Interviewer: The target is a MarR family DNA-binding transcriptional regulator from Kibdelosporangium aridum: MAMTHAGNREPLRPHAADREFNAHALRILDGLRGFGADYTEITRRFAAHLGLHSTDAAALVEILYAEDQGEPLSPTQLSERLALTTGATTNLLNRLERQGHIERSREHVDRRKVTIRTSDQIEEPAREFFGAFSSQMEELVSAYEPEELERFEGFLLGLRRILRGL

How does the starting minibinder sit on it? Its sequence: SEQDLKHVMNFLASLMAITMIQRTEYAREELEENEDSEDAEALREKIAEYKAILQAAYDILESLKDDVPVDEDLLAEAEEVINS

Predicted starting complex, target first:
């Protein structure tokens, strides 16, 4: 039994925890911060796997993701995602295209729009690098009930909304 | 509470520092590949901008380190990027 230090054995008072983030909230914030750091490290490892500069690997990840979502990026959109100048992005895209990693094409509906897609040469190394992650994510997610995942999704969406409102 | 605000500031400033370090890395890599390009000056301006934001995040984290558990390795990395 922990001894309560009180000046005058006062009646009920709020605990300090009632007025502050609880321990779970603090660990969640720290976990999200750590996720950001871990993401940058994974990007560096992917670049090493491909034998490319970190920027080239980051570009390929963005291009692959957008392609998987059915919304391939334009050069302008890629520039925004990487926080680079449009000129630097053009140079990067020229480099990746010369290396055979990407293709640029005009979409059938709007011939003036240029979109960027990865070549088949990159899909296999990317699948190799990320394959174990996918399996581990499936195992992790399977440990939770759908209702638990829905609450977690709700928390993440709420946090993102707060951050976008800053 | 005042303590909750310090934890939120630590969280936000840390993420800002992580992001600015990464953006600075990307811009520097491209500048090295394209030192003679017409975009080299624009890249130097972006690097300066990112380092200024990183300095602000660093100053916040430094001011908090006696009050909340600030990541000391992040502080060291930020300082290195700022001074390089």
């Amino acid at each position: 039994m922990a001894m309560t230090h009180a000046g005058n054995r006062e009646p009920l008072r709020p605990h300090a925890a009632d007025r502050e983030f609880n321990a779970h909230a603090l660990r969640i914030l720290d976990g999200l911060r750590g996720f950001g750091a871990d993401y940058t490290e994974i990007t560096r490892r992917f670049a090493a796997h491909l034998g490319l500069h970190s920027t080239d690997a980051a570009a390929l990840v963005e291009i692959l993701y957008a392609e998987d979502q059915g919304e391939p990026l334009s050069p302008t959109q890629l520039s925004e995602r990487l926080a680079l100048t449009t000129g630097a992005t053009t140079n990067l895209l020229n480099r990746l295209e010369r290396q055979g990693h990407i293709e640029r094409s005009r979409e059938h509906v709007d011939r003036r729009k240029v979109t960027i897609r990865t070549s088949d040469q990159i899909e296999e190394p990317a699948r190799e690098f990320f394959g174990a992650f996918s399996s581990q994510m499936e195992e992790l997610v399977s440990a939770y009930e759908p209702e638990e995942l829905e609450r977690f999704e709700g928390f993440l969406l709420g946090l993102r909304r707060i951050l976008r409102g800053l | 509470s005042e303590q909750d605000l310090k934890h939120v500031m630590n969280f936000l400033a840390s993420l800002m520092a992580i992001t600015m370090i990464q953006r600075t890395e990307y811009a520097r890599e491209e500048l090295e590949e394209n030192e003679d390009s017409e975009d080299a000056e624009a890249l130097r301006e972006k690097i300066a901008e990112y380092k200024a934001i990183l300095q602000a995040a660093y100053d916040i984290l430094e001011s908090l380190k006696d009050d909340v558990p600030v990541d000391e390795d992040l502080l060291a990395e930020a300082e290195e990027v700022i001074n390089s």

Designer: Its first helix lies along the target, with F11 against target L29 and L32, and Y26 and E30 near target T55. The following loop and second helix cover target A83 to N91. All structures and binding effects here are computed, not measured.

Interviewer: Evaluate E30D, D39Y and D71G: better, worse or equivalent?

Designer: Far worse, by prediction. E30 packed against target L84, A88 and L92 and paired with R95. D39 hydrogen-bonded to the target backbone, and D71 paired with target R33. The new design has no reliable pose, so no single replacement can be blamed.

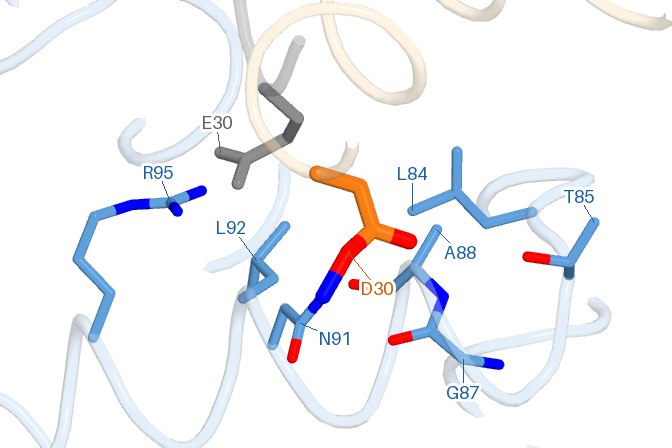
E30D beside target L84, A88, L92 and R95, with the old side chain gray, the new orange and the target blue. Dashes in these pictures mark polar contacts in a single prediction; some don't hold up in repeat predictions, and the text doesn't count them.

Interviewer: After E30M, A42E and I82L, how well does it bind?

Designer: Probably better, making this the working design. M30 keeps the packing on target L84, A88 and L92, plausibly suiting that greasy patch without placing a negative charge near target D56. Binder E33 takes over the salt bridge to target R95. E42 may also help by packing against target T85, while L82 makes no steady contact.

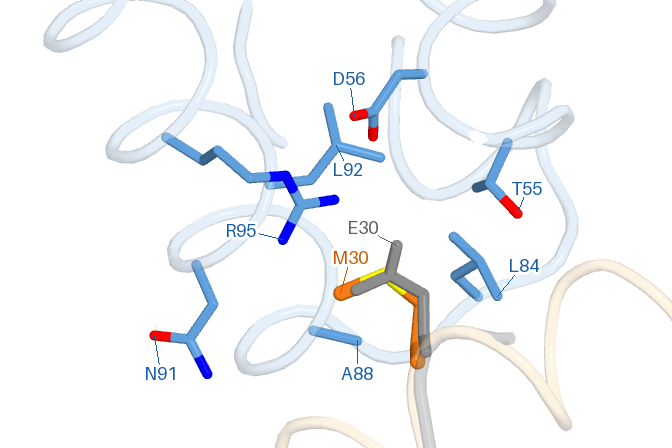
E30M with target D56, L84, A88, L92 and R95.

Interviewer: Could D4F, L15M and A27L cost it some grip?

Designer: Yes, the predicted grip loosens sharply. D4 hydrogen-bonded to the backbone of target F21, which a phenylalanine side chain cannot do. L15 and A27 only grazed the target. No dependable pose emerges, leaving the cause uncertain.

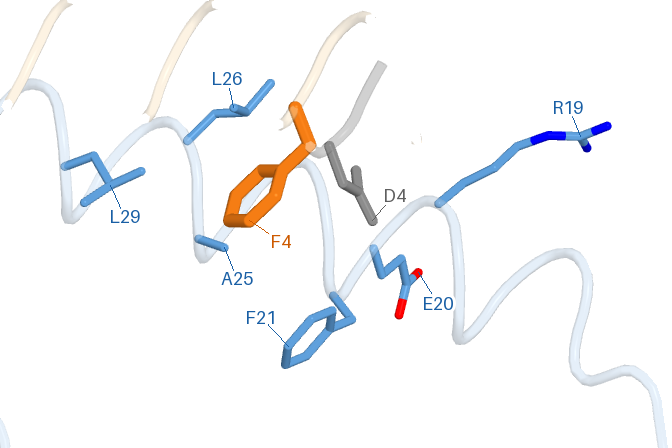
D4F near target E20 and F21.

Interviewer: How do you rate R23N with E29Q?

Designer: A much worse binder, as modelled. The shorter N23 largely loses its packing on target A83. Q29 keeps the hydrogen bonds to target T55 but drops the charge. These small contact changes don't fully explain the decline.

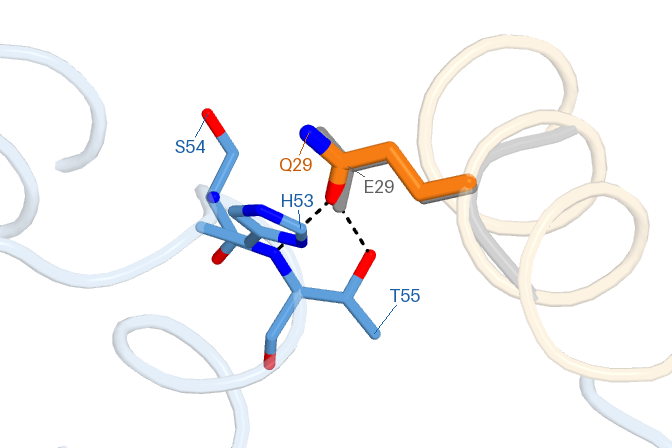
E29Q beside target H53, S54 and T55.

Interviewer: How well does it bind after E2D, T19K and R23Y?

Designer: Probably better, and all three carry forward. Y23 covers target L82 as well as A83, and binder Y26 also reaches that leucine. An aromatic ring seems suited to this nonpolar surface. D2 and K19 make no steady contact, though their share isn't isolated.

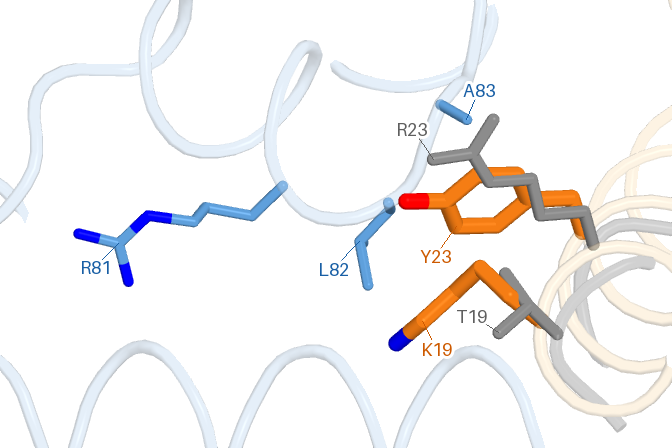
R23Y and T19K with target R81, L82 and A83.

Interviewer: Might I18F and V81F loosen its hold?

Designer: No, the predicted hold stays about the same, so neither is kept. F18 lies on target G36 and A37 just as isoleucine did, and position 81 stays off the interface.

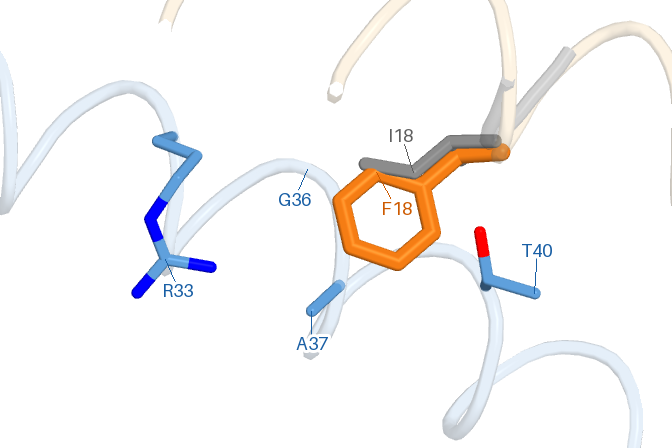
I18F near target G36 and A37.

Interviewer: Evaluate I18F with Y50F and A52E.

Designer: Equivalent in the prediction, so the working design stands. F18 makes the same contacts, and E52 has no steady partner. F50 loses the hydrogen bond to target A83's backbone but still packs there, suggesting that bond is dispensable.

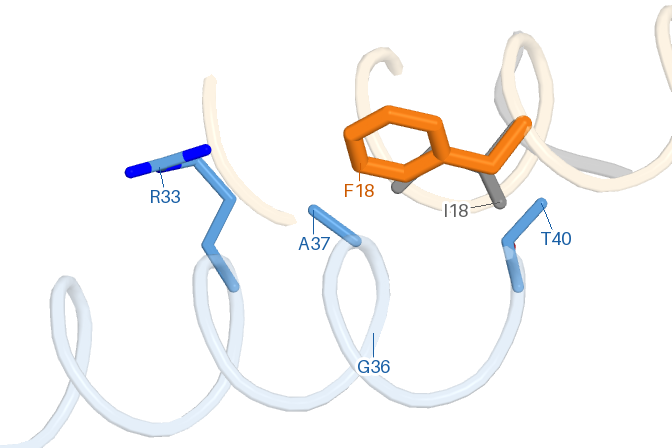
I18F with target R33, G36, A37 and T40.

Interviewer: And binding after V81F and S84A?

Designer: Probably about as before, and neither is retained. Both sit at the binder's far end, without steady target contact before or after.

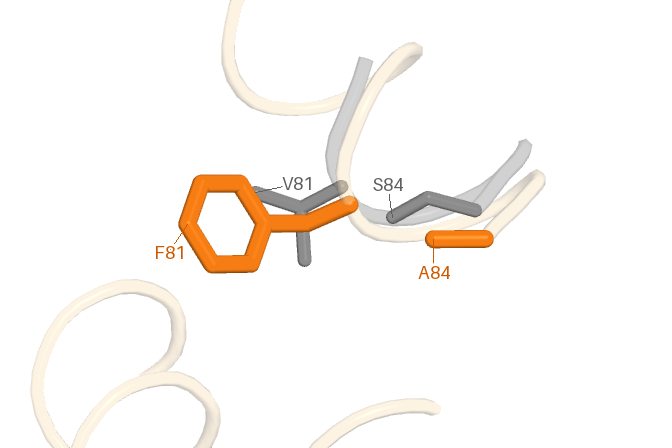
V81F and S84A, with no target residue close enough to draw.

Interviewer: Could L5E with I18F weaken the grip?

Designer: No, the modelled grip tightens, and both join the working design. F18 still covers target G36 and A37, and binder M30 gains contact with target N91. The earlier I18F designs were neutral, which points to L5E or the combination. But position 5 has no steady target contact, so the mechanism is unclear.

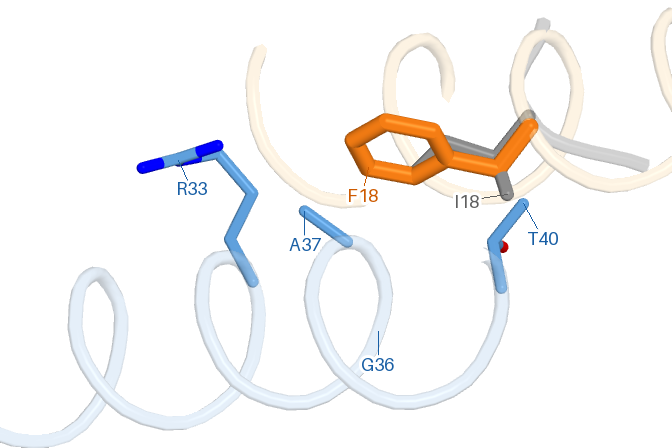
I18F beside target G36, A37 and T40.

Interviewer: Are L12M and E29I better, worse or equivalent?

Designer: Worse, computationally. M12 packs on target L163, which leucine only brushed. However, I29 cannot make glutamate's hydrogen bonds to target T55, and that loss plausibly outweighs the extra packing.

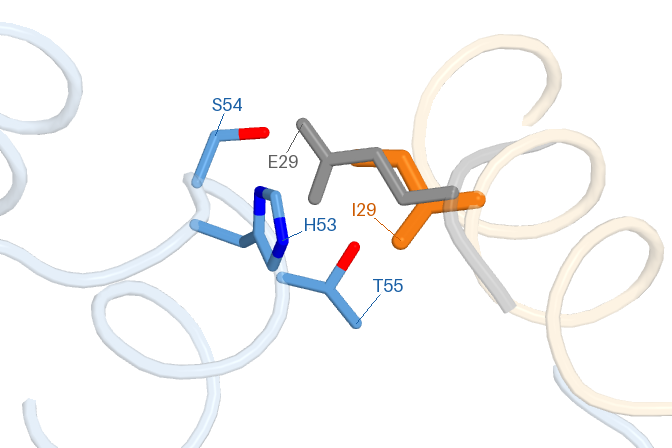
E29I near target H53, S54 and T55.

Interviewer: How does it bind with D4A, S14A and E29V?

Designer: Probably less well. A4 loses its contact with target E20 and its hydrogen bond to F21. V29 touches target T55 without hydrogen-bonding, while A14 still meets target R33. Either polar loss could be responsible.

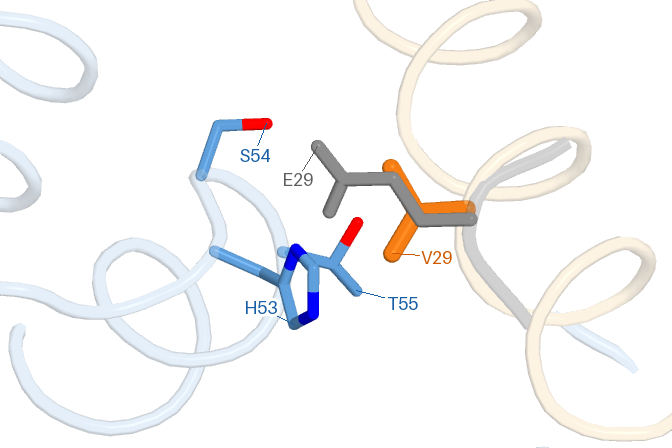
E29V near target H53, S54 and T55.

Interviewer: Could Y26F and E29R cost it grip?

Designer: Yes, a great deal, by prediction. F26 trades contact with target S54 for L84. R29 keeps a hydrogen bond to target T55 and pairs with D56, but brings positive charge close to R95. That repulsion may hurt, as may losing the tyrosine hydroxyl.

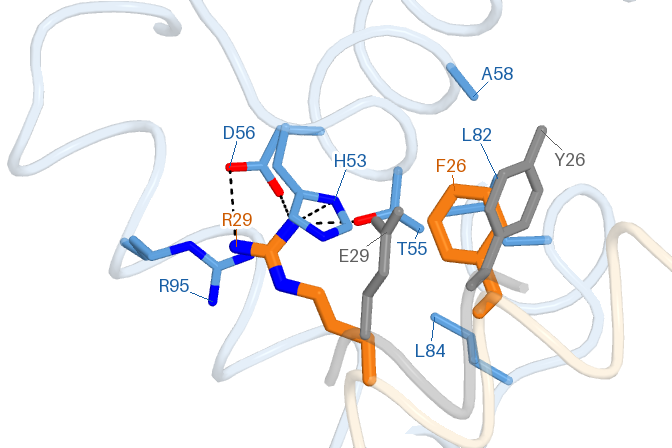
Y26F and E29R with target T55, D56, L84 and R95.

Interviewer: Evaluate E33S with S37L.

Designer: A better predicted binder, and the new working design. Loop residue S37 had no steady contact, whereas leucine packs on target G87, A88 and N91, a likely source of the gain. S33 gives up its bonds to target H53 and R95, but binder E29 now engages both.

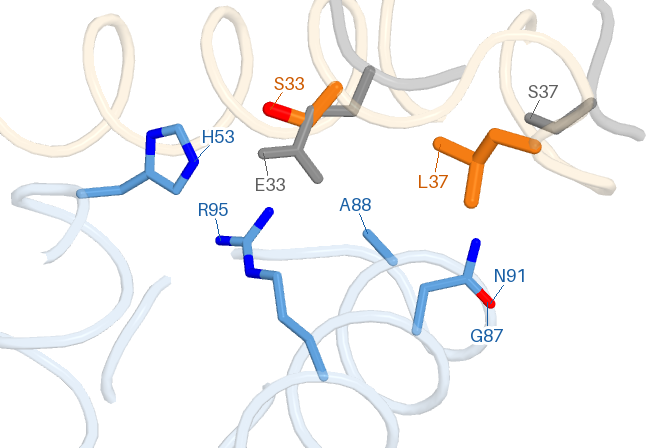
E33S and S37L with target H53, G87, A88, N91 and R95.

Interviewer: After V8W, S33A and L37Y, how well does it bind?

Designer: Probably less well. W8 contacts target L29 instead of F21, and binder D4 loses its hold on target E20 and F21, suggesting the large ring disturbs this end. Y37 no longer covers target G87. A33, like serine, hardly reaches the target.

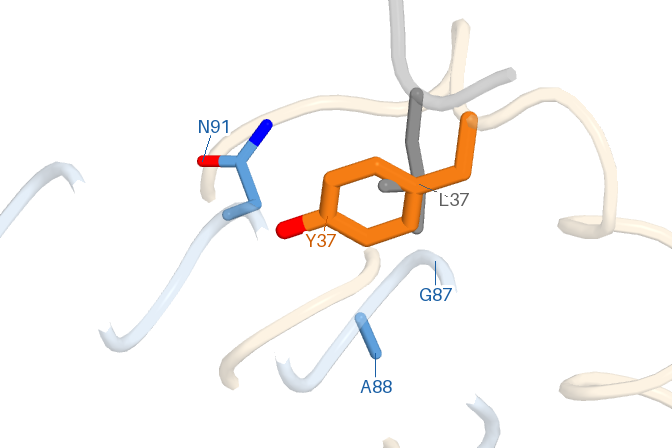
L37Y beside target G87, A88 and N91.

Interviewer: Would E29R, S33D and K46F loosen the grip?

Designer: Yes, the computed grip loosens. R29 rests against target H53 and T55 but loses glutamate's hydrogen bonds and its salt bridge to R95. D33 picks up that bridge, apparently without compensating. F46 touches target L84 and T85 as lysine did.

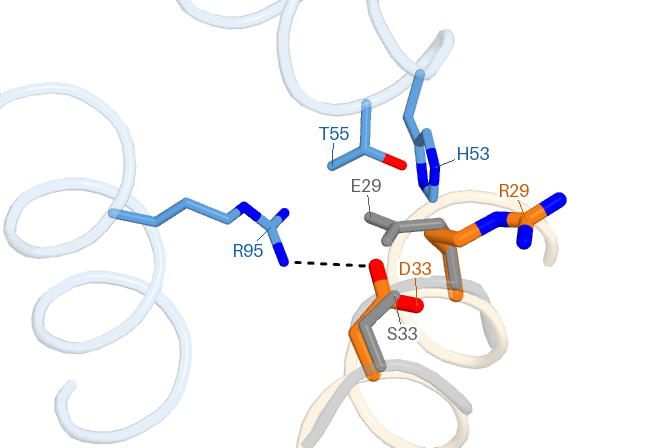
E29R and S33D with target H53, T55 and R95.

Interviewer: How do H7L, F18L and Y50I compare?

Designer: Equivalent as modelled, so they aren't adopted. L7 still meets target L26, and L18 covers target G36 and A37. I50 loses the hydrogen bond and most of the packing at target A83. These positions appear tolerant.

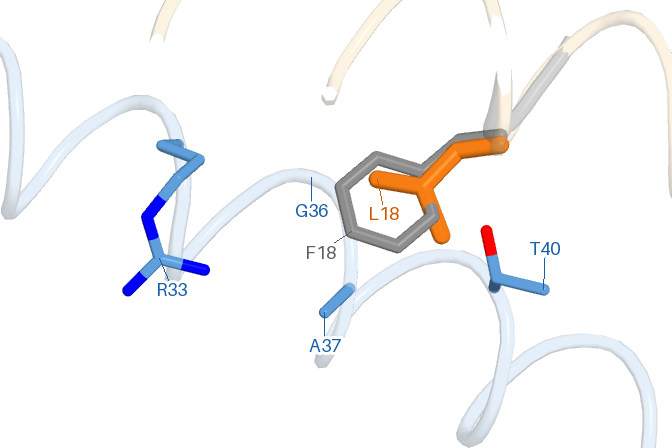
F18L near target G36 and A37.

Interviewer: How well does it bind after E25V and A27Y?

Designer: Probably far less well. V25 forfeits the salt bridge to target R44 and the hydrogen bond to S54. Y27 gains hydrogen bonds to the target backbone at A83 and T85, yet binder F18 and Y26 each lose a contact. The lost charge or crowding by the new ring could explain it.

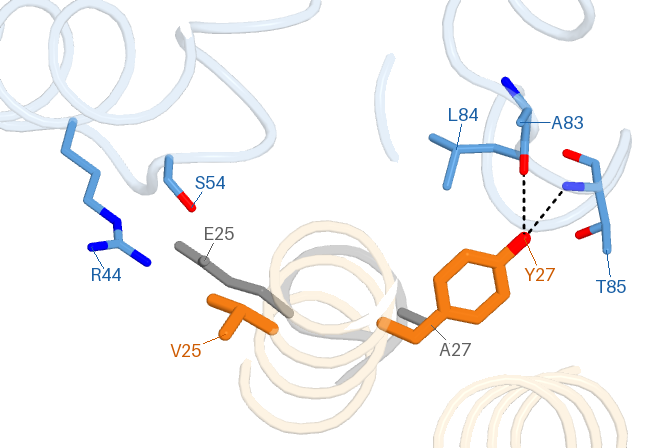
A27Y and E25V with target R44, S54, A83, L84 and T85.

Interviewer: Which design is best overall?

Designer: The one carrying E2D, L5E, I18F, T19K, R23Y, E30M, E33S, S37L, A42E and I82L. It is predicted to bind far better than the start, with a confidently modelled interface: SDQDEKHVMNFLASLMAFKMIQYTEYAREMLESNEDLEDAEELREKIAEYKAILQAAYDILESLKDDVPVDEDLLAEAEEVLNS

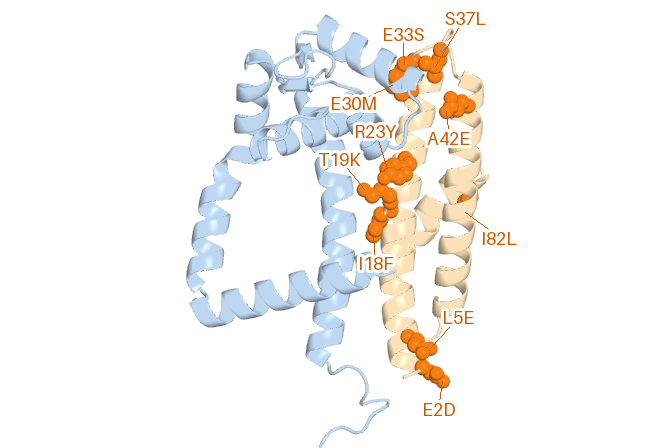
The final complex, with the target pale blue, the binder pale orange and the changed side chains as orange spheres.

Interviewer: What does this target want from a binder?

Designer: The predictions favor nonpolar coverage of target L82 to L92, using tyrosine at binder position 23, methionine at 30 and leucine at 37. F11 and Y26 supply further packing, while position 18 accepts isoleucine, leucine or phenylalanine.

They also favor keeping the binder's acidic anchors: D4 at target F21's backbone, E25 at target R44 and S54, and E29 at target H53, T55 and R95. Every design replacing one of these fares worse, although always alongside other replacements. With the same caveat, avoid bulky residues at binder positions 8 and 27, and short polar ones at 23 and 30.